An antibody Fv against a bacterial J domain

The binder covered a largely helical face of a J domain-containing protein from a Gammaproteobacteria bacterium, where a hydrophobic patch adjoins a loop and a run of charged side chains. All structures and binding outcomes described here were computed, not measured.

Target: MMNLTQCYKILDIKGNEDLSKIKRAFIKVALKHHPDKTSNDLDSNQRFIEAREAYDNIMKFKKLTG

Starting Fv: VH: QVQLQESGPGLVKPSETLSLTCSVSGASFLHDYWIWIRQPAGKGLEWIGRFLFEGLIYYNPSLRSRVTMSVDTSKNQFSLKLTSVTAADTAVYYCAREGDGLNSLRVIDYWGQGTLVTVSS VL: DIQMTQSPATLSASVGDRVSITCRASQSISSYLAWYQQKPGKAPKLLIYKASSLQSGVPSRFSGSGSGSEFTLTISSLQPDDFAIYYCQQGYSPLWTFGQGTKVEIK

The two are predicted to dock like this:
């Protein structure tokens, strides 16, 4: 499981952003690797998985501390 | 706790549009992801699509040209439209929720009861 | 697309038997494999996530194993409630696919 510092790096955020900005950061990464753009290759699928895990972990943290 | 209920016409004519709505209770649209799946009689499950956010939607490539999913957060509903239907689109349609991914599961943790849609003249 | 192939298509067994179902992916999916159980007239129910993790409320006689491209669902001592159809599903790709199903029926 990734730590929060890794999650912030994956989404290219600092960690003090509001929830709306964190969501937009995830959407940006996910769209970059969307199958419509990337021919559904293995590397793009892995990057999507990492971004989704990062987003979910950050949101879990924010829910618990918020 | 989480409950999903499909609704819509049970009979659709060939060449027309199949439209279904899923009503959701007990779930947060901020963190939950929404799915449509179908199953023809006596056959396996076919994933139709998943809605993560507006603008971030994934569709089964075999259905992509005919399928649209949308969400109405004010009504706690999400919808499916499938155009130009034929008899091959006759199936039980399920709406579903993708797990929140605390362990990054990419799985369905809640299913609706399913609704039969028949495509027939 | 990542194709998921289950075997056998049908498995006949008696109460108390140990049974196993195999799911093979057309490429590596790491451990992003789920198993579902479906009884007649009912929606499927999640059993196993991430190849080997048991969903809450699922009996411990169910277990999953495997990684990469080959996965197994095992029922250690078949019970009457376990006669159903079982499906695997990959979640590695944003574009999901299911296996074709395995029916477990009374011998």

HC and LC mark the binder's heavy and light chains, each numbered sequentially. At the start, CDR-H2 lay across target Phe26, Ile27, Ala30, Leu31 and Phe48. CDR-L3 met target Pro35, Asn40 and Ile49, while CDR-H3 faced target Arg52. Each trial altered the working design, the best one found up to that point, and was judged against it.

Trial 1. HC Y58W enlarged a CDR-H2 tyrosine that rested against target His34, Pro35 and Phe48. Predicted affinity fell sharply. The variant had no reliable docked position, which suggests that the broader indole did not fit where the phenol had.

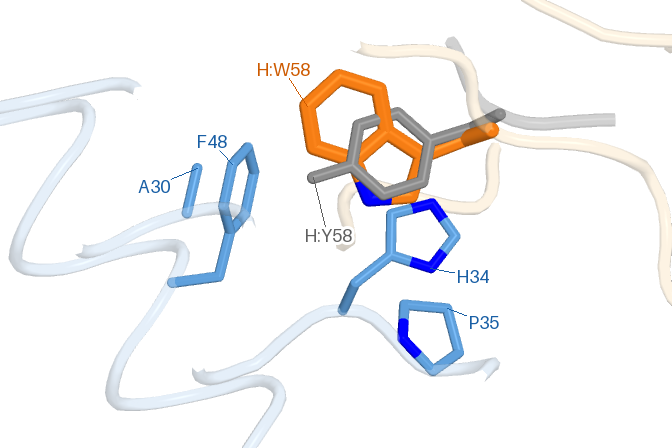
HC Y58W beside target His34, Pro35 and Phe48, with the old side chain gray, the new one orange and target residues blue. In every panel, a dashed line is a polar contact in that particular model; the discussion ignores those that don't recur across predictions.

Trial 2. HC L56R replaced the CDR-H2 leucine lying on target Phe26, Ile27, Ala30 and Leu31. The result was a far poorer predicted binder, and no dependable complex emerged. A charged group is costly to bury, and this wholly nonpolar patch probably offered nothing in return.

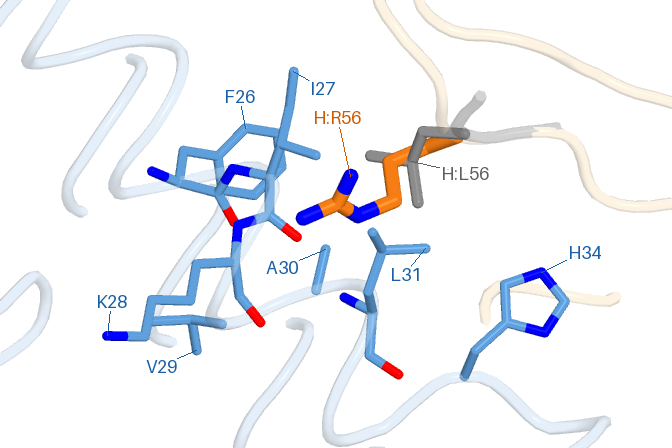
HC L56R overlaid on the earlier pose, near target Phe26, Ile27, Ala30 and Leu31.

Trial 3. LC Y32F removed the hydroxyl from a CDR-L1 tyrosine that touched target Ile49 and hydrogen-bonded to target Glu53. Computed binding went down steeply, leaving the pose uncertain. Phenylalanine keeps the ring but cannot make that bond, so the hydroxyl appeared to matter in this design.

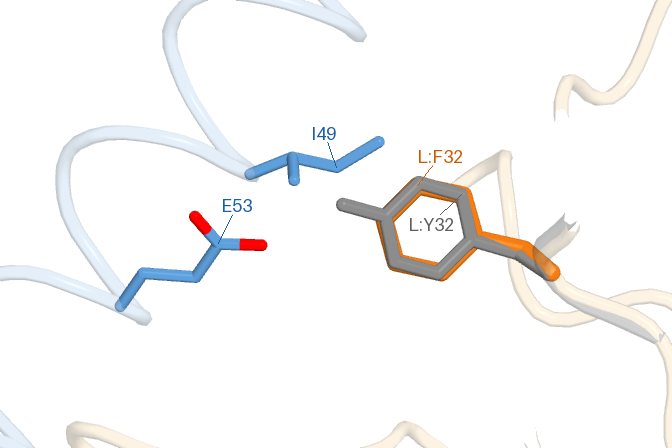
LC Y32F overlaid on the earlier pose, with target Ile49 and Glu53.

Trial 4. HC D100S took the charge from a CDR-H3 aspartate that only grazed target Arg52 and Asp56. The variant was inferior by the score. Serine made no lasting contact, and HC Leu52 lost its hold on target Phe48. The aspartate may have helped shape the loop or offset nearby positive charge.

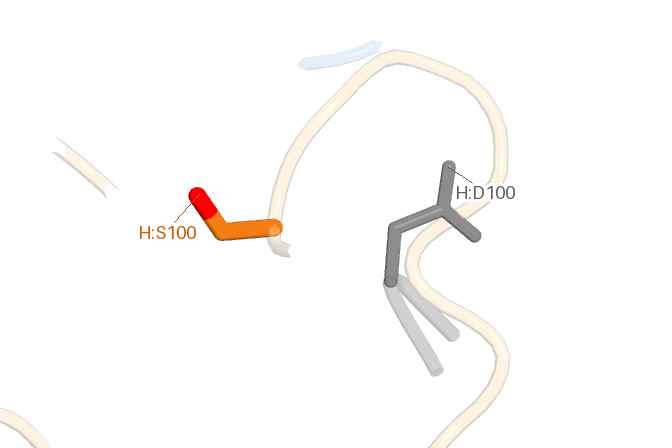
HC D100S, with no target residue close enough to be drawn.

Trial 5. LC L95W put tryptophan in place of the CDR-L3 leucine that sat against target Pro35. The substitution was expected to hurt binding. Tryptophan met the same proline and nothing else, so its extra bulk brought no new partner, although that alone does not explain the decline.

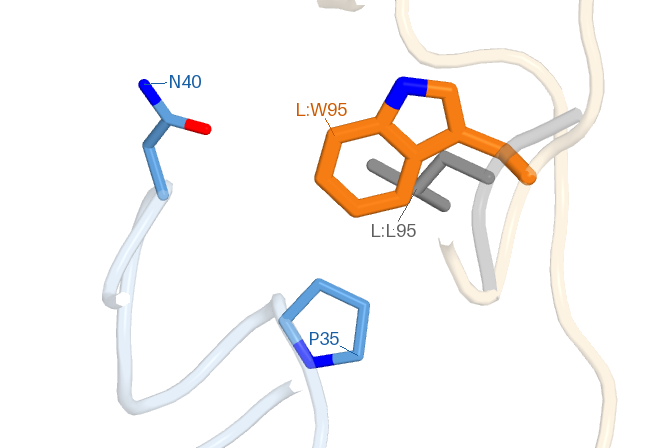
LC L95W near target Pro35 and Asn40.

Trial 6. HC S104R introduced a long, charged side chain at a CDR-H3 serine that had no consistent contact with the target. Predicted affinity dropped a long way, and the Fv could not be placed with confidence. No lost side-chain contact accounts for this. Arginine may have crowded the loop or added unwelcome charge to a region already rich in arginines.

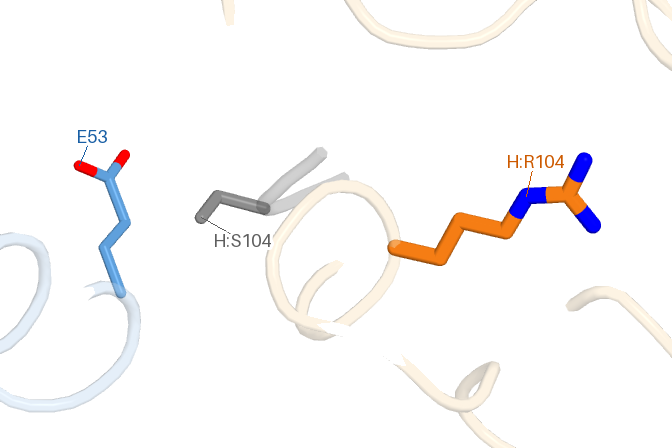
HC S104R overlaid on the earlier pose, with target Glu53.

Trial 7. LC Y92V shortened a CDR-L3 tyrosine that leaned on target Ile49. Computed binding went up, and this variant became the working design. Valine still reached Ile49, and LC Gln27 gained a hydrogen bond to the backbone of target Asn40, while HC Tyr58 lost contact with target Pro35. The smaller side chain perhaps let the light chain settle more comfortably against the target loop.

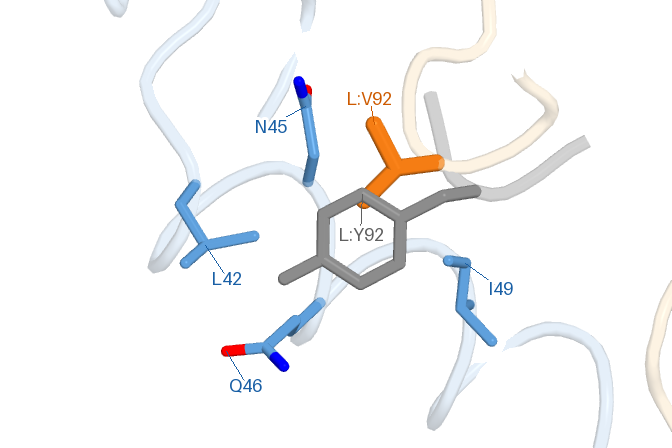
LC Y92V among target Leu42, Asn45, Gln46 and Ile49.

Trial 8. HC R106K exchanged a CDR-H3 arginine that pressed against target Arg52, bringing like charges together. The variant was a better predicted binder, and the substitution was carried forward alongside LC Y92V. Lysine made no persistent contact with the target. Since it is also positive, the benefit probably came from withdrawing the charge from close range.

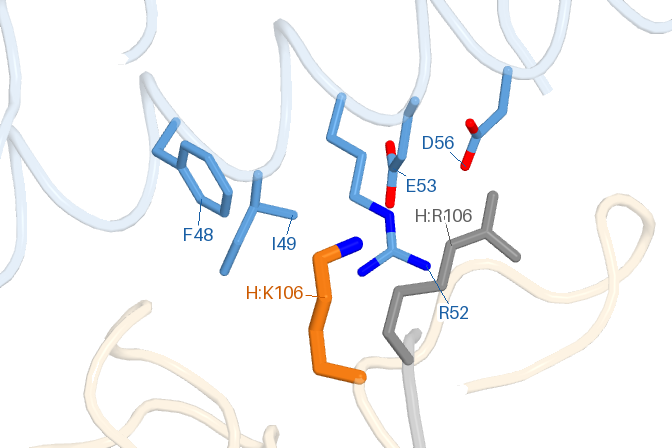
HC R106K with target Ile49, Arg52, Glu53 and Asp56.

Trial 9. LC V92I added a carbon to the new valine, which by now only brushed target Leu42, Asn45 and Ile49. Predicted affinity was essentially unchanged, so valine stayed. Isoleucine made firmer contact with Leu42 and Ile49, HC His31 reached target Lys63, and the HC Gly99 backbone hydrogen-bonded to target Arg52. These additions brought no net gain, and the position seemed to accept either branched aliphatic residue.

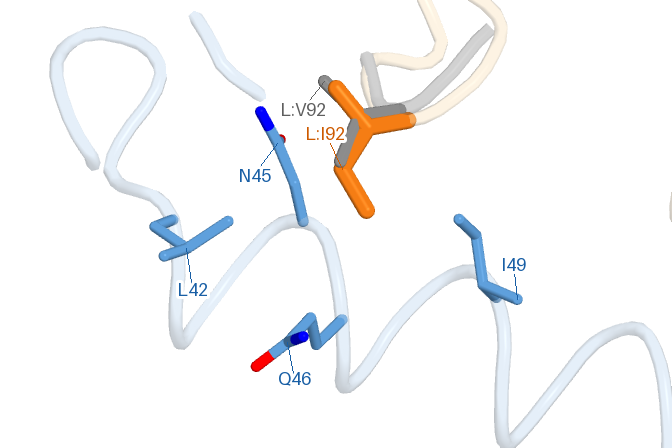
LC V92I beside target Leu42, Asn45 and Ile49.

Trial 10. LC S93N altered the CDR-L3 serine that hydrogen-bonded to target Asn40. By the score, the variant was greatly inferior. Asparagine kept a bond to Asn40 and also touched target Pro35 and Asn45, so the contacts give no clear reason. The larger amide may have been cramped, or partly stripped of water without compensation.

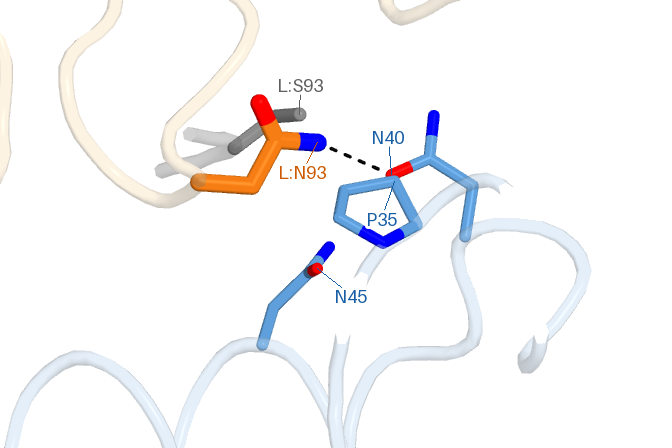
LC S93N with target Pro35, Asn40 and Asn45.

Trial 11. LC L95W was tried again, now on the design carrying LC Y92V/HC R106K, where the leucine still rested on target Pro35. Computed binding stayed about level, and leucine was retained. This time tryptophan spread over target His34, Pro35 and Asp36, and the HC Gly99 backbone bonded to target Arg52. The wider contact may have offset a cost of the bulk, but the larger ring offered no advantage in either background.

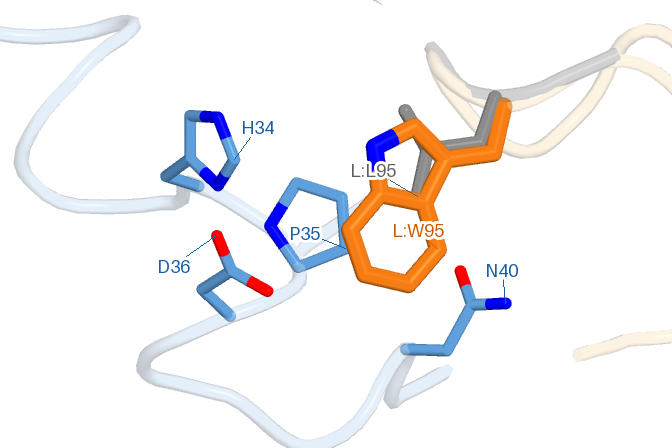
LC L95W against target His34, Pro35 and Asp36.

Trial 12. HC R50W replaced a CDR-H2 arginine whose charge lay close to that of target Arg52. Predicted affinity fell. Tryptophan reached target Phe48, but HC Glu98 no longer lay snugly against target Arg52, and LC Ile2 lost contact with target Asn40. The bulky ring probably disturbed its neighbors enough to outweigh any relief from repulsion.

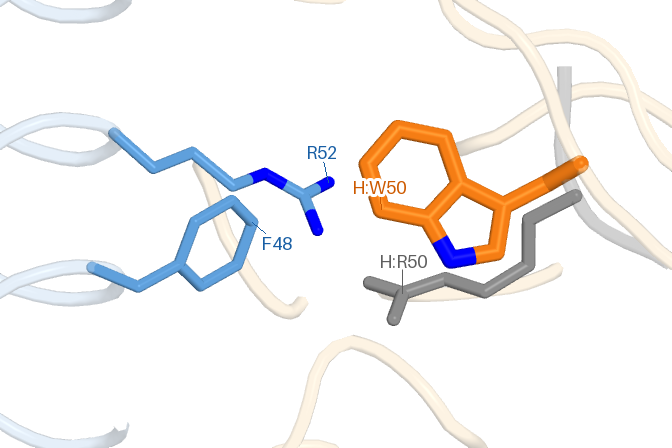
HC R50W near target Phe48 and Arg52.

Trial 13. HC Y58L put an aliphatic side chain where tyrosine touched target His34 and Phe48. The substitution was expected to hurt binding badly. Leucine met His34 and target Pro35 but missed Phe48. Although LC Pro94 gained target Asn45, HC Leu52 lost target Phe26, and LC Ile2 and Gln27 both lost target Asn40. These scattered changes suggest that the tyrosine helped seat the whole Fv.

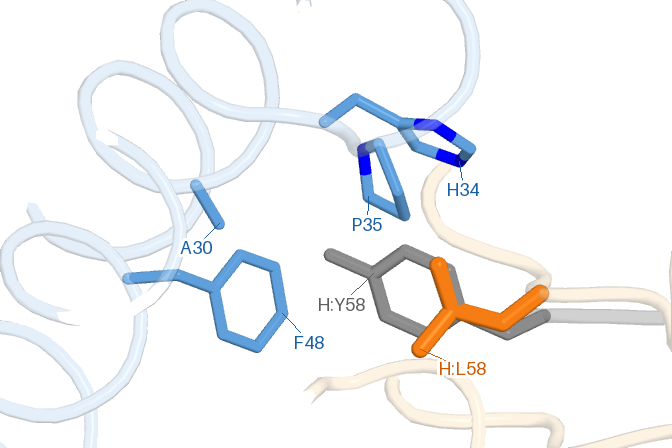
HC Y58L with target His34, Pro35 and Phe48.

Trial 14. HC Y58R placed a positive charge at the same tyrosine site, beside target His34 and Phe48. This was a much poorer predicted binder, with no trustworthy pose. Taken with tryptophan and leucine, the result implies a site that suited the particular size and flat shape of tyrosine.

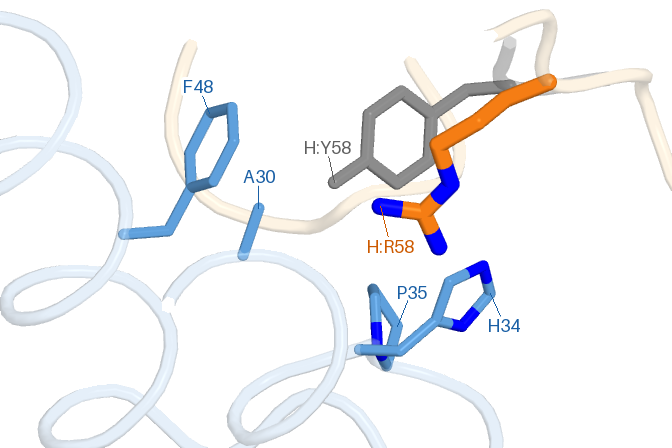
HC Y58R overlaid on the earlier pose, near target His34, Pro35 and Phe48.

Trial 15. HC G55S gave a side chain to a CDR-H2 glycine that made only glancing contact with target Ile27. Computed binding went down markedly, and the binding mode became unclear. So light a contact explains little. Glycine permits backbone angles that other residues resist, and it may have supported the turn presenting HC Phe53 and Leu56.

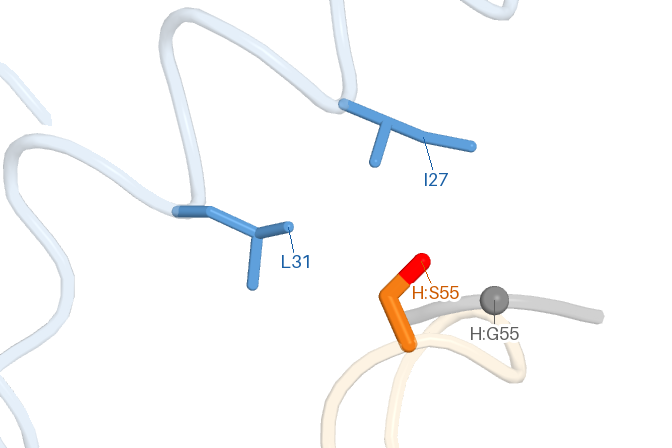
HC G55S near target Ile27 and Leu31.

Trial 16. HC L56N substituted a polar residue of similar size for the leucine on target Phe26, Ile27, Ala30 and Leu31. The variant proved far inferior by the score and yielded no convincing complex. A neutral amide thus fared poorly just as arginine had, pointing to a need for nonpolar surface here.

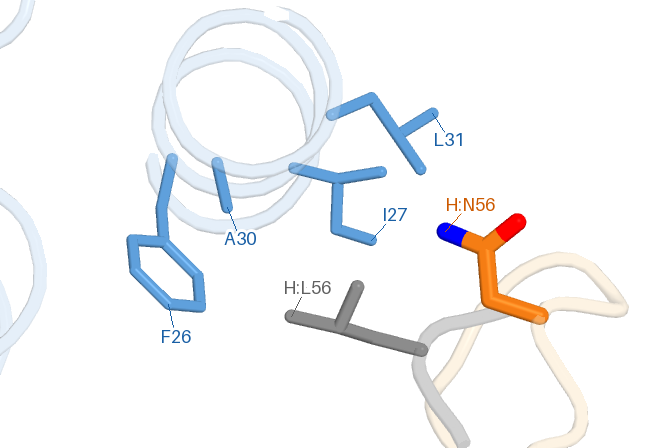
HC L56N overlaid on target Phe26, Ile27, Ala30 and Leu31.

The best design overall carried LC Y92V/HC R106K. It was a far better predicted binder than the starting Fv, although its interface was modelled with only moderate confidence.

Final Fv: VH: QVQLQESGPGLVKPSETLSLTCSVSGASFLHDYWIWIRQPAGKGLEWIGRFLFEGLIYYNPSLRSRVTMSVDTSKNQFSLKLTSVTAADTAVYYCAREGDGLNSLKVIDYWGQGTLVTVSS VL: DIQMTQSPATLSASVGDRVSITCRASQSISSYLAWYQQKPGKAPKLLIYKASSLQSGVPSRFSGSGSGSEFTLTISSLQPDDFAIYYCQQGVSPLWTFGQGTKVEIK

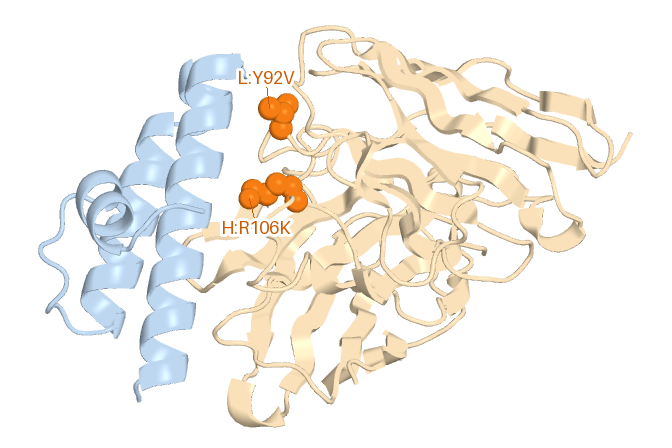
The whole final complex, with the target pale blue, the binder pale orange and the side chains that differ from the start shown as orange spheres.

On this target, the predictions favored nonpolar cover for the patch from Phe26 to Leu31, supplied by HC Leu56 and the untested HC Leu52 and Phe53, with glycine kept at HC 55. They favored tyrosine at HC 58 against target His34 and Phe48, and tyrosine over phenylalanine at LC 32, although its bond to target Glu53 was absent from the final model. In CDR-L3 they preferred valine or isoleucine at LC 92 near target Ile49 and a small hydrogen-bonding serine at LC 93 for target Asn40, while leucine sufficed at LC 95 over target Pro35.

Around target Arg52, the predictions favored keeping HC Asp100 and having lysine rather than arginine at HC 106. Salt bridges from HC Glu98 to target Arg52 and from HC Arg64 to target Asp36 were present in both the starting and final models but were not tested directly. The computed results argued against polar groups on the hydrophobic patch, arginine at HC 104, tryptophan at HC 50, and enlarging a side chain merely to add contacts.